# Tuning a nanobody against a cyclic nucleotide-binding domain

The target is a bacterial cyclic nucleotide-binding domain-containing protein.

Target sequence: MASTKAQLNSLKNVPLFSACSKRDLERVAKATDEITMTAGSIVIDQGDMGREAFIILKGEVTIKRNNRQIATLSDGDVVGELSLLDHGPRTASVTCATDCTLLVIDHRRFINVLDEVPSIAHKLMGSLAARIRIMDRTYTG

Starting nanobody, numbered sequentially along the chain: QLQLVESGGGLVQAGGSMRLSCAASRNIEGYVVGWHRQAPGKQRELVAKIYGDDPYYADSVKGRFTISRDNTKNTVYLQMNSLKVEDTAVYYCAAVLEGSSQTYWGQGTQVTVSS

Structure prediction before any mutation:
């Protein structure tokens, strides 16, 4: 489970980790497990309780909500991380559109990373605040 | 990973028009895409956003600005008419996907409205 240069480069491009040092990126990589999945495989099923988040190292996934495709994500994107924060059900399904290589992180390891590398927690909070302003149709200030 | 690039800013006289573009590196159909602006010394504020074909506008720009999207070009536009000096700011494009904590930002384009 040693980090690779390719893993570290991919993690560096994830916005949540953009302020991380190389040492911090190594901590993130060690908290993950690398898996491969073939095209057509279901990574996340809508309605399931979320236990893990996934970072896409290589490949494309499709995001579907209520059987309607709403997005395509690829290298450097993260899926499933909100369920780790609020312990809520998955709001969409994620299916590999191609063969994919993913890093997997469970809830406990994710929280430990936030505790060990506070810059990630700060980035996450900023991203969530911006998301609230963008998603809230009636937001006034 | 999604990249956003704004263009179309520049200098314009009050009462004039300008169109900003936000080009995405991939399909953004499922994203909520918004334009924000920040004038010197002021907080960044949401100007307009669009999800699907459903736009929203801040009160200060209603009737003057129109947001639209062209999914074949992965681009969101902000048409700005009847520009006022108060519209002077750096304009930023942002995108979010439902169920994701990540917000993607462009680097901004300057709009300057002269009297």
């Amino acid at each position: 489970m040693a980090s690779t240069k390719a893993q570290l480069n991919s993690l560096k491009n994830v916005p949540l980790f953009s302020a991380c040092s190389k040492r911090d990126l190594e901590r993130v990589a060690k908290a993950t497990d690398e898996i491969t999945m073939t095209a057509g495989s279901i990574v996340i099923d809508q309605g399931d309780m979320g236990r893990e988040a996934f970072i896409i190292l290589k490949g494309e996934v499709t995001i579907k909500r209520n059987n309607r495709q709403i997005a395509t994500l690829s290298d450097g994107d993260v899926v499933g991380e909100l369920s780790l924060l609020d312990h809520g059900p998955r709001t969409a399904s994620v299916t590999c559109a191609t063969d994919c290589t993913l890093l997997v992180i469970d809830h406990r390891r994710f929280i430990n990373v936030l505790d060990e590398v506070p810059s990630i927690a700060h980035k996450l909070m900023g991203s969530l605040a911006a998301r609230i302003r963008i998603m809230d149709r009636t937001y006034t200030g | 990973q999604l990249q956003l690039v704004e263009s179309g800013g520049g200098l314009v006289q009050a009462g004039g028009s300008m169109r900003l573009s936000c080009a995405a590196s991939r399909n953004i159909e499922g994203y909520v895409v918004g334009w924000h602006r920040q004038a010197p010394g002021k907080q960044r504020e949401l100007v307009a956003k669009i999800y699907g074909d459903d736009p929203y506008y801040a009160d200060s720009v209603k009737g003057r600005f129109t947001i639209s999207r062209d999914n074949t070009k992965n681009t969101v536009y902000l048409q700005m008419n009847s520009l006022k000096v108060e519209d002077t700011a750096v304009y930023y494009c942002a995108a979010v996907l439902e169920g994701s904590s990540q917000t993607y930002w462009g680097q901004g384009t300057q709009v300057t409205v002269s009297s």

Every structure and outcome here is a computed prediction; none comes from a binding experiment.

## V96S+Q102F

Both replacements fall in the binder's CDR3 loop. The starting design cannot be placed reliably on the target, so the partners of V96 and Q102 are unknown. Is this binder improved by V96S+Q102F?

Prediction: It appears not; modelled binding worsens. The mutant cannot be placed either, leaving no contacts to explain the result. The start remains the working design.

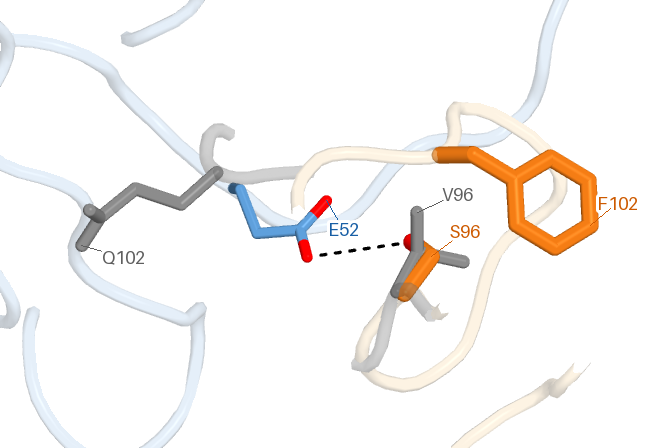
V96S+Q102F near target E52, with the old binder overlaid on the new pose, old side chains gray, new ones orange and target residues blue. Only one of the repeated predictions is pictured each time, with dashes for its possible hydrogen bonds; the description keeps to bonds found in a majority of the models.

## V32Y+Y56E+T103V

This mutant adds a ring in CDR1, puts an acid in CDR2 and removes a hydroxyl in CDR3, all at positions with unknown partners. Does V32Y+Y56E+T103V leave predicted binding intact?

Prediction: Yes, and it should improve it, so this becomes the working design. Binder Y32 rests against target I134 and M135, E56 forms a salt bridge with target R137, and V103 meets target S127 and R131. Nonpolar packing along this helix and charge pairing just beyond it may both help, though their shares cannot be separated.

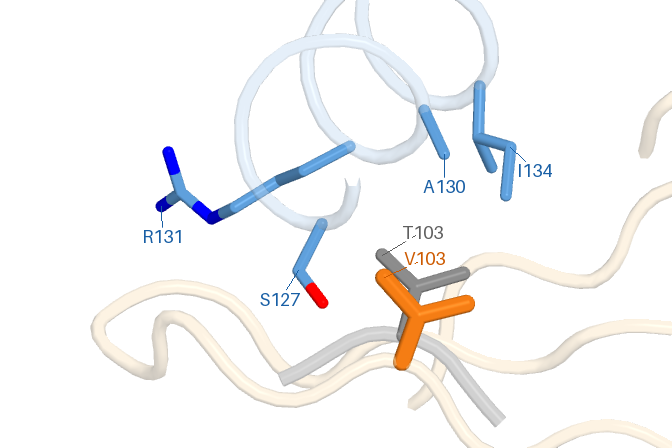
T103V beside target S127, A130, R131 and I134.

## L97V+V103Y

In CDR3, L97 lies against target A71 and L73, and V103 against target S127 and R131. Is predicted binding gained or reduced with L97V+V103Y?

Prediction: Reduced, and the mutant loses its well-defined position. The shorter valine may reach the target strand less well, or tyrosine may crowd the helix, but neither can be blamed alone.

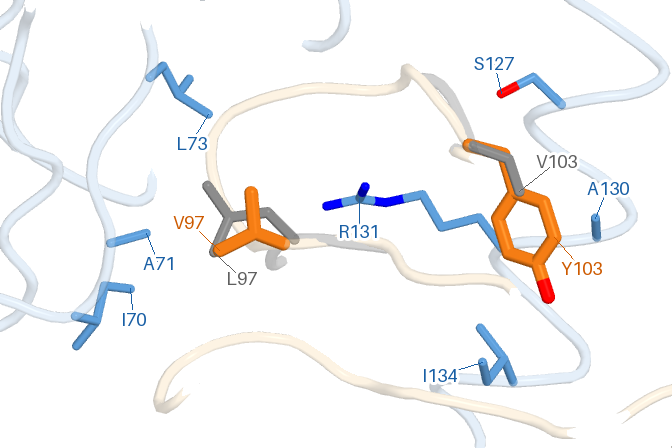
L97V+V103Y with target I70, A71, L73, S127, A130, R131 and I134.

## G99R

G99 in CDR3 only grazes target L82, T91 and R131. Could G99R weaken the modelled interaction with the target?

Prediction: Yes, it likely weakens it, and no dependable complex emerges. Arginine may be too bulky here, may be repelled by target R131, or may disfavor a bend that glycine allows.

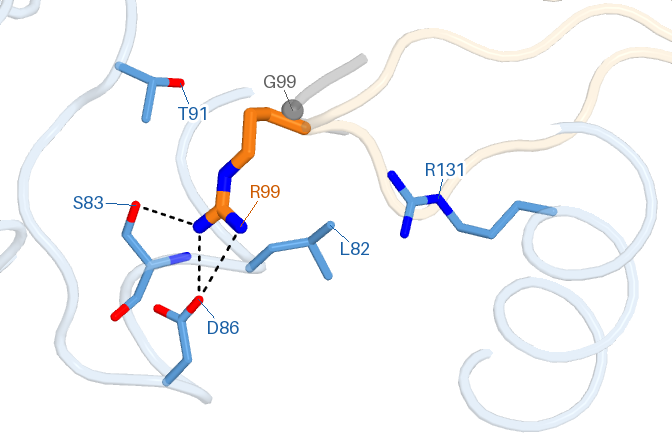
G99R among target L82, S83, D86, T91 and R131.

## R26Q+L97K

R26 in CDR1 brushes target T72 and S74, while L97 in CDR3 leans on target A71 and L73. True or false: compared with the working design, R26Q+L97K changes predicted binding very little.

Prediction: False; computed binding deteriorates sharply, and the binder's placement becomes uncertain. A charged lysine probably suits that nonpolar patch poorly, although R26Q may contribute.

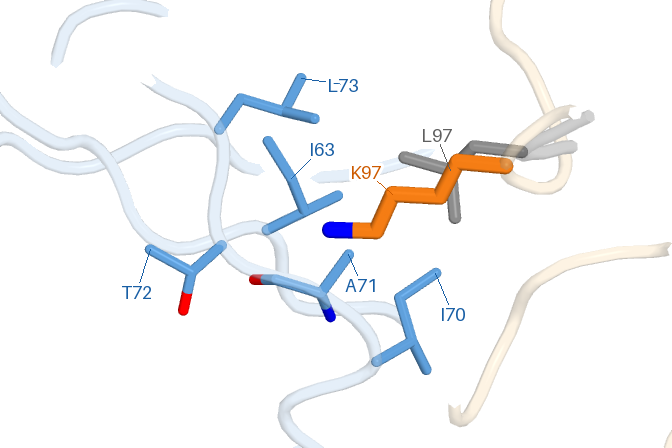
L97K overlaid on the earlier design's pose, near target I63, I70, A71, T72 and L73.

## E56Y+V103T

Both replacements restore starting residues. E56 in CDR2 pairs with target R137, and V103 in CDR3 touches target S127 and R131. Does the E56Y+V103T mutant retain less predicted affinity than the working design?

Prediction: Yes, it is expected to retain less, and it has no reliable placement. Binder Y32 alone therefore falls short of the three earlier replacements together. The acid at 56, the nonpolar side chain at 103, or both seem to matter.

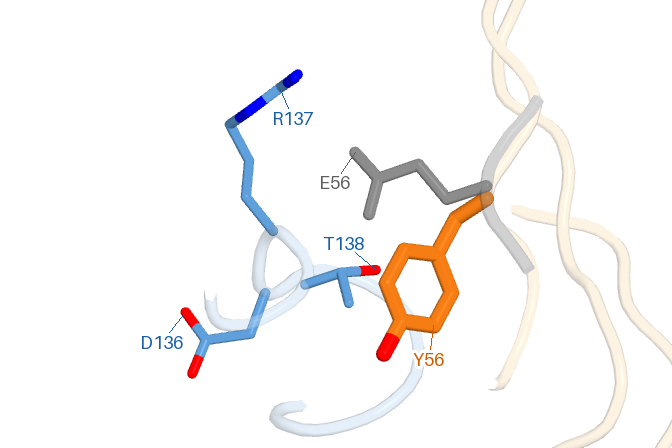
E56Y overlaid on the earlier design's pose, beside target D136, R137 and T138.

## R26K+S101T

R26 in CDR1 hardly reaches target T72 and S74. S101 in CDR3 hydrogen-bonds to target E81 through both backbone and side chain, and touches target L82. Is this binder improved by R26K+S101T?

Prediction: It appears so, and both replacements are carried forward. K26 hydrogen-bonds to target S74, while T101 keeps serine's bonds and also reaches target L124 and L128. Threonine's extra methyl plausibly fills nonpolar space without sacrificing the hydroxyl, though lysine may share the credit. Elsewhere, binder L97 gains target I63 and V103 loses target S127.

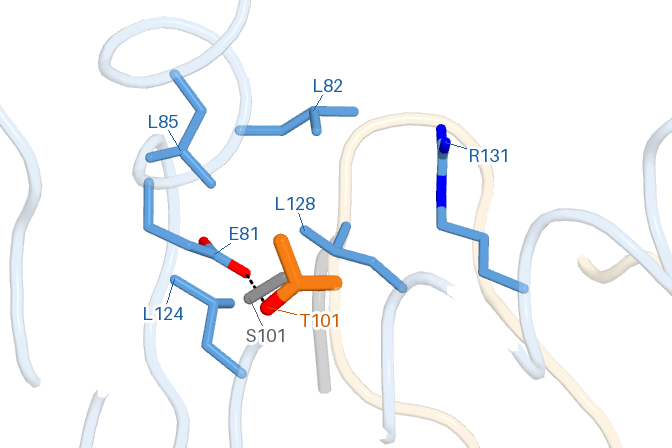
S101T among target E81, L82, L85, L124, L128 and R131.

## E98D+T101S

In CDR3, E98 forms a salt bridge with target R65 and touches target M135, while T101 sits among target E81, L82, L124 and L128. Does E98D+T101S leave predicted binding intact?

Prediction: No, it is expected to impair binding. D98 pairs with both target R65 and R131, but S101 loses the leucines. Binder K49 also stops packing against target I134, and L97 against target I63. The lost packing may outweigh the added salt bridge.

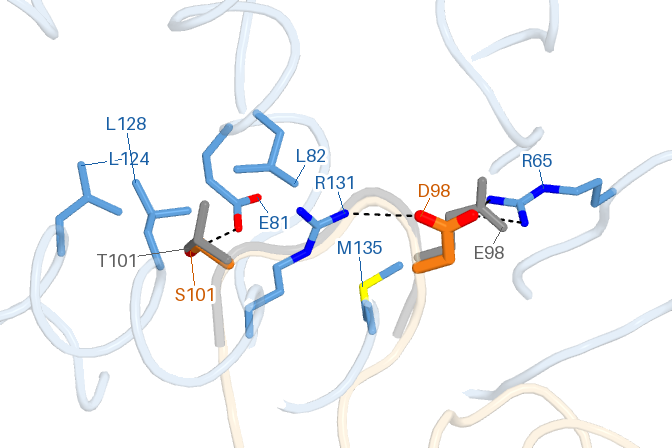
E98D+T101S with target R65, E81, L82, L124, L128, R131 and M135.

## L97T

L97 in CDR3 now nestles against target I63, I70 and A71. Is predicted binding gained or reduced with L97T?

Prediction: Gained, and T97 enters the working design. Of those partners it keeps only A71, but its backbone hydrogen-bonds to target R131. Binder Y31, L46 and E98 gain contacts with target T72, R133 and I70 respectively, while K26 loses its bond to target S74 and V103 leaves target A130 and R131. The smaller, beta-branched side chain may let the loops settle more favorably.

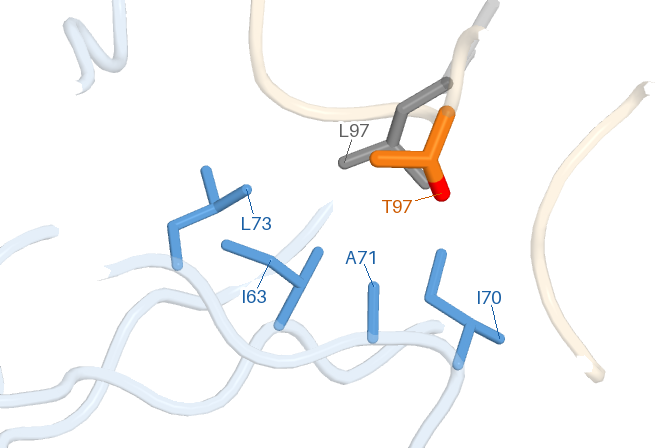
L97T beside target I63, I70, A71 and L73.

## K49V+E56W

In CDR2, K49 hydrogen-bonds to the backbone of target R133, D136 and Y139 and lies on target I134. E56 now simply rests against target R137. Could K49V+E56W weaken the modelled interaction?

Prediction: Yes, it likely does. V49 touches target I134 and T138, and W56 stays on target R137, but lysine's hydrogen bonds vanish. So do backbone bonds from binder G30 and G99 to target I70 and G80. Exposed carbonyls at a helix end generally welcome a positive charge, which may explain the loss, though tryptophan could also play a part.

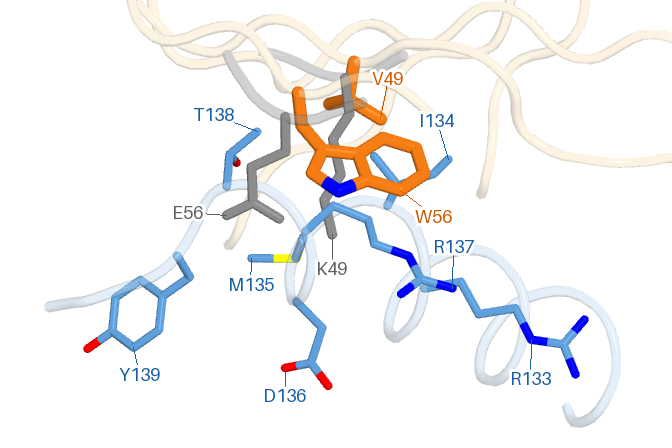
K49V+E56W along target residues R133 to Y139.

## G30W+T97D+V103L

G30 in CDR1 pairs backbone to backbone with target I70. In CDR3, T97 contacts target A71 and R131, and V103 touches target S127. True or false: G30W+T97D+V103L changes the working design's predicted binding very little.

Prediction: False; modelled binding deteriorates greatly, with no trustworthy arrangement of the two proteins. Tryptophan could obstruct the close backbone approach, and aspartate, like lysine before it, brings charge to a nonpolar patch. The individual effects are unresolved.

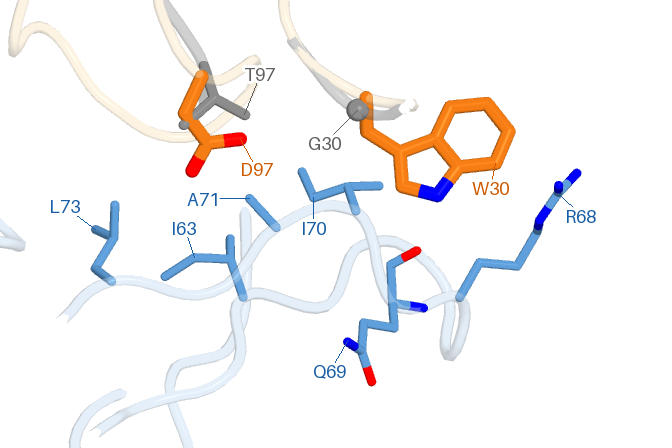
G30W+T97D overlaid on the earlier design's pose, near target I63, R68, Q69, I70, A71 and L73.

## T97V+S100N

In CDR3, T97 touches target A71, S100 hydrogen-bonds to the backbone of target V78, and both bond to target R131 through their own backbones. Does the T97V+S100N mutant retain less predicted affinity than the working design?

Prediction: No, it is expected to hold more, and it becomes the working design. V97 gives up its backbone bond but covers target I70 as well as A71, while N100 keeps serine's bonds. Binder T101 and V103 gain backbone bonds to target S127, although Y31 and K49 lose bonds to target T72 and Y139.

Valine has threonine's shape without its polarity, which may suit this patch, but asparagine could contribute too. The earlier setback with L97V+V103Y may thus reflect the tyrosine or the different surrounding sequence.

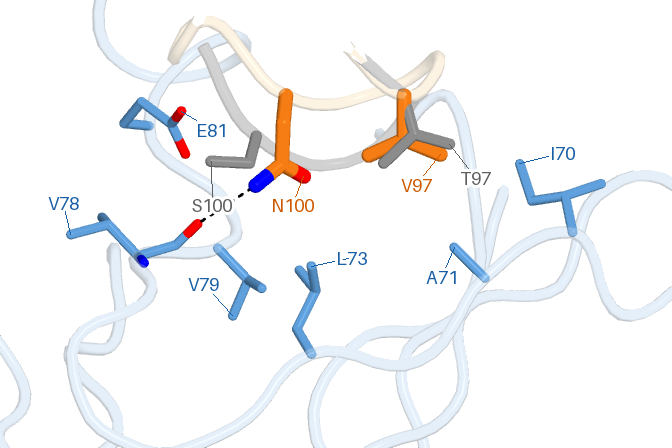
T97V+S100N with target I70, A71, L73, V78, V79 and E81.

## Y32V+T101S

Y32 in CDR1 lies on target M135. T101 in CDR3 hydrogen-bonds to target E81 and S127 and touches target L82 and L128. Is this binder improved by Y32V+T101S?

Prediction: It appears not; computed binding worsens. V32 reaches target I134 and M135, but S101 loses target L128 and S127. Both mutants carrying T101S lose ground, suggesting that the methyl matters, although neither tests it alone.

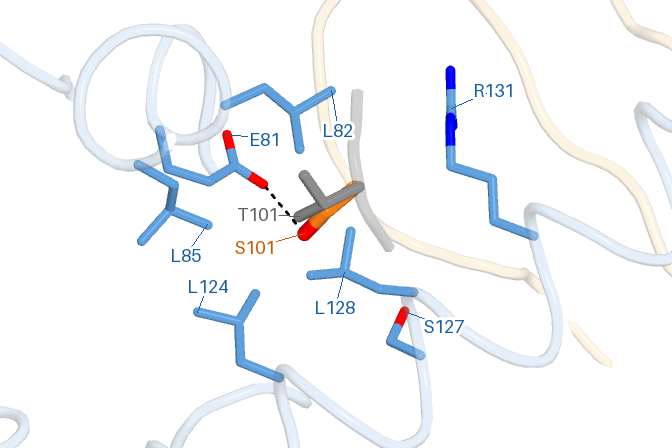
T101S among target E81, L82, L85, L124, S127, L128 and R131.

## K26N+T101N+Y104D

K26 in CDR1 bonds to the backbone of target T72 and forms a salt bridge with target D77. In CDR3, Y104 hydrogen-bonds to that same aspartate, and T101 fits against target E81, L82 and L128. Does K26N+T101N+Y104D leave predicted binding intact?

Prediction: No, it should impair binding severely, and the mutant cannot be positioned with confidence. Trading a positive charge for a negative one near target D77 is a plausible cause, and asparagine may be too polar for the leucines.

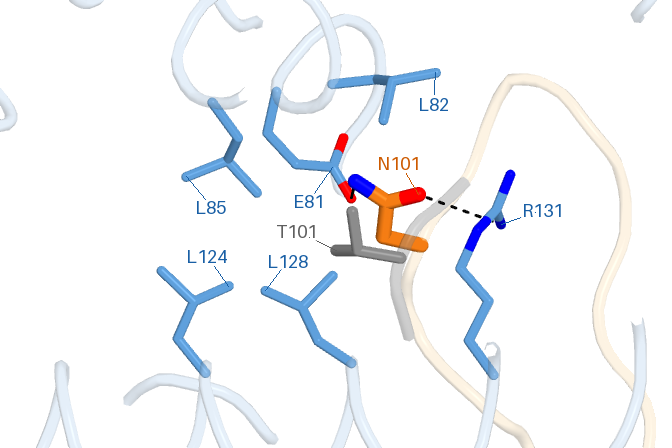
T101N with target E81, L82, L85, L124, L128 and R131.

## T101Y+V103N

In CDR3, T101 offers its hydroxyl to target E81 while touching target L82 and L128, and V103 rests on target A130 and R131. Is predicted binding gained or reduced with T101Y+V103N?

Prediction: Reduced, by a wide margin. Y101 reaches target L16, V78, L124 and S127 but gives up threonine's side-chain bond and its leucine partners. N103 contacts target S127 without valine's packing, and binder N100 loses its bond to target V78. The ring probably cannot fit where threonine sits, and its new contacts seem not to compensate.

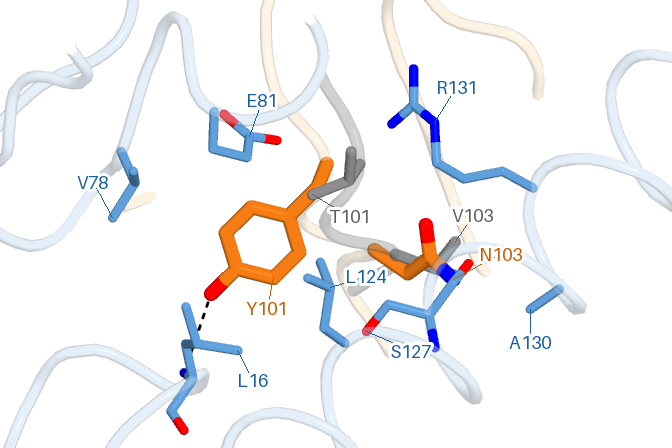
T101Y+V103N with target L16, V78, E81, L124, S127, A130 and R131.

## K26F+V96Q

K26 in CDR1 engages target T72 and D77, while V96 in CDR3 tucks against target R131, I134 and M135. Could K26F+V96Q weaken the modelled interaction?

Prediction: Yes, it likely weakens it greatly, leaving the complex ill-defined. Phenylalanine cannot form lysine's salt bridge, and glutamine puts a longer, polar group against a largely nonpolar helix face. Either could be responsible.

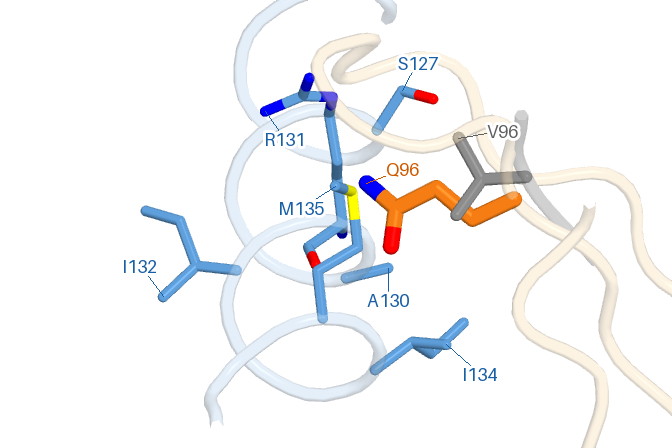
V96Q overlaid on the earlier design's pose, beside target S127, A130, R131, I132, I134 and M135.

## Y31L+E56Y+V96T

Y31 in CDR1 covers target A71, E56 in CDR2 now only skims target D136 to Y139, and V96 in CDR3 meets target R131, I134 and M135. True or false: Y31L+E56Y+V96T changes the working design's predicted binding very little.

Prediction: False; computed binding falls steeply, and no reliable contacts remain to explain it. Every polar replacement tried at binder position 96 accompanies a loss, hinting at a nonpolar preference, but each comes with other changes.

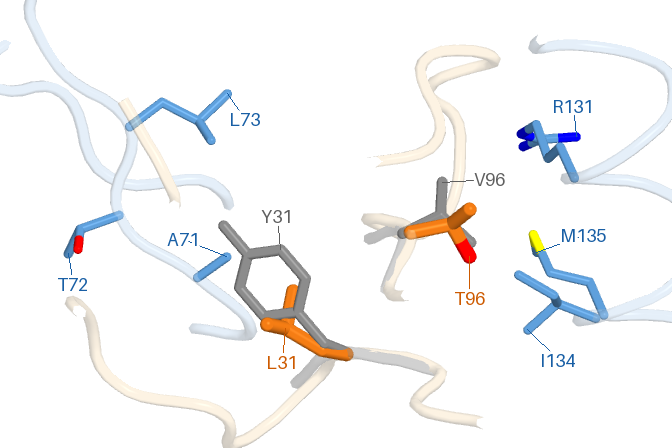
Y31L+V96T overlaid on the earlier design's pose, near target A71, T72, L73, R131, I134 and M135.

## Y31R+N100L+Y104F

Y31 in CDR1 rests on target A71. In CDR3, N100 hydrogen-bonds to the backbone of target V78, and Y104 to target D77. Does the Y31R+N100L+Y104F mutant retain less predicted affinity than the working design?

Prediction: Yes, it is expected to retain far less. R31 sits near the like-charged target R68, L100 exchanges its side-chain bond for contact with target L73 and V79, and F104 scarcely reaches target L73 and D77. Repulsion and lost hydrogen bonds probably outweigh the new packing.

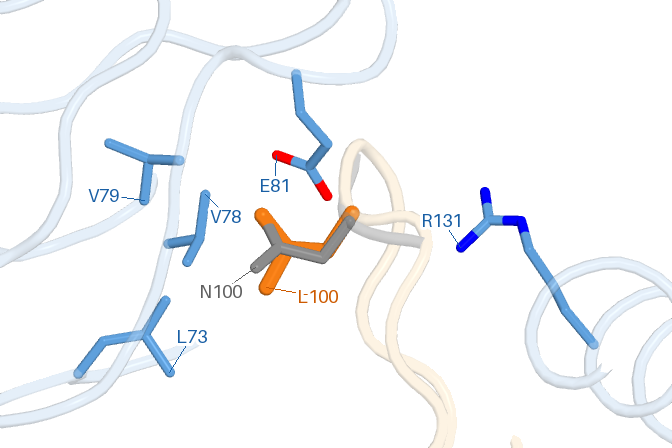
N100L among target L73, V78, V79, E81 and R131.

## The design and its interface

The best design overall is the one reached with T97V+S100N, which differs from the start by R26K+V32Y+Y56E+L97V+S100N+S101T+T103V. It is predicted to bind far better than the start, with moderate confidence in its interface.

Final sequence: QLQLVESGGGLVQAGGSMRLSCAASKNIEGYYVGWHRQAPGKQRELVAKIYGDDPEYADSVKGRFTISRDNTKNTVYLQMNSLKVEDTAVYYCAAVVEGNTQVYWGQGTQVTVSS

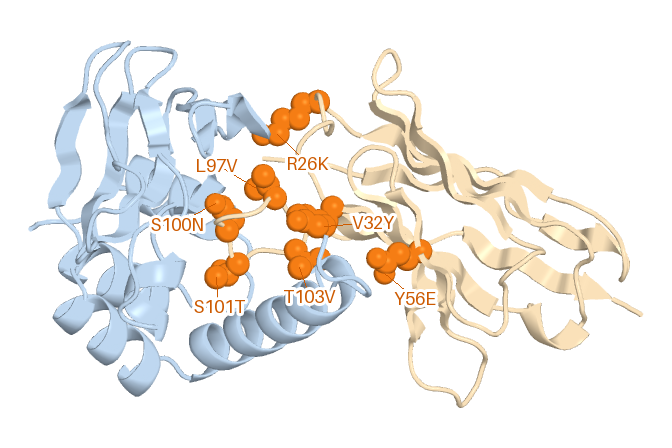
The whole final complex, with the target pale blue, the binder pale orange and side chains that differ from the start as orange spheres.

The predictions favor an interface carried mainly by the binder's CDR3, with compact nonpolar side chains at 96 and 103 against the target helix spanning S127 to M135. Binder position 97 does best with a small branched residue facing target I70 and A71. At 101 they favor threonine, which offers a hydroxyl to target E81 and a methyl to the nearby leucines.

Around this core, they favor polar anchors: binder K26 and Y104 for target D77, E98 for target R65, N100 for the backbone of target V78, and K49 for the end of the target helix. Binder Y31 and Y32 add packing, while E56 is retained with a less certain role.

The predictions argue against bulk at binder positions 30, 99, 101 and 103, charge at 97, polarity at 96, and like charges near target R68 or D77. Only G99R and L97T are tested alone, so the other preferences are inferences from combined replacements.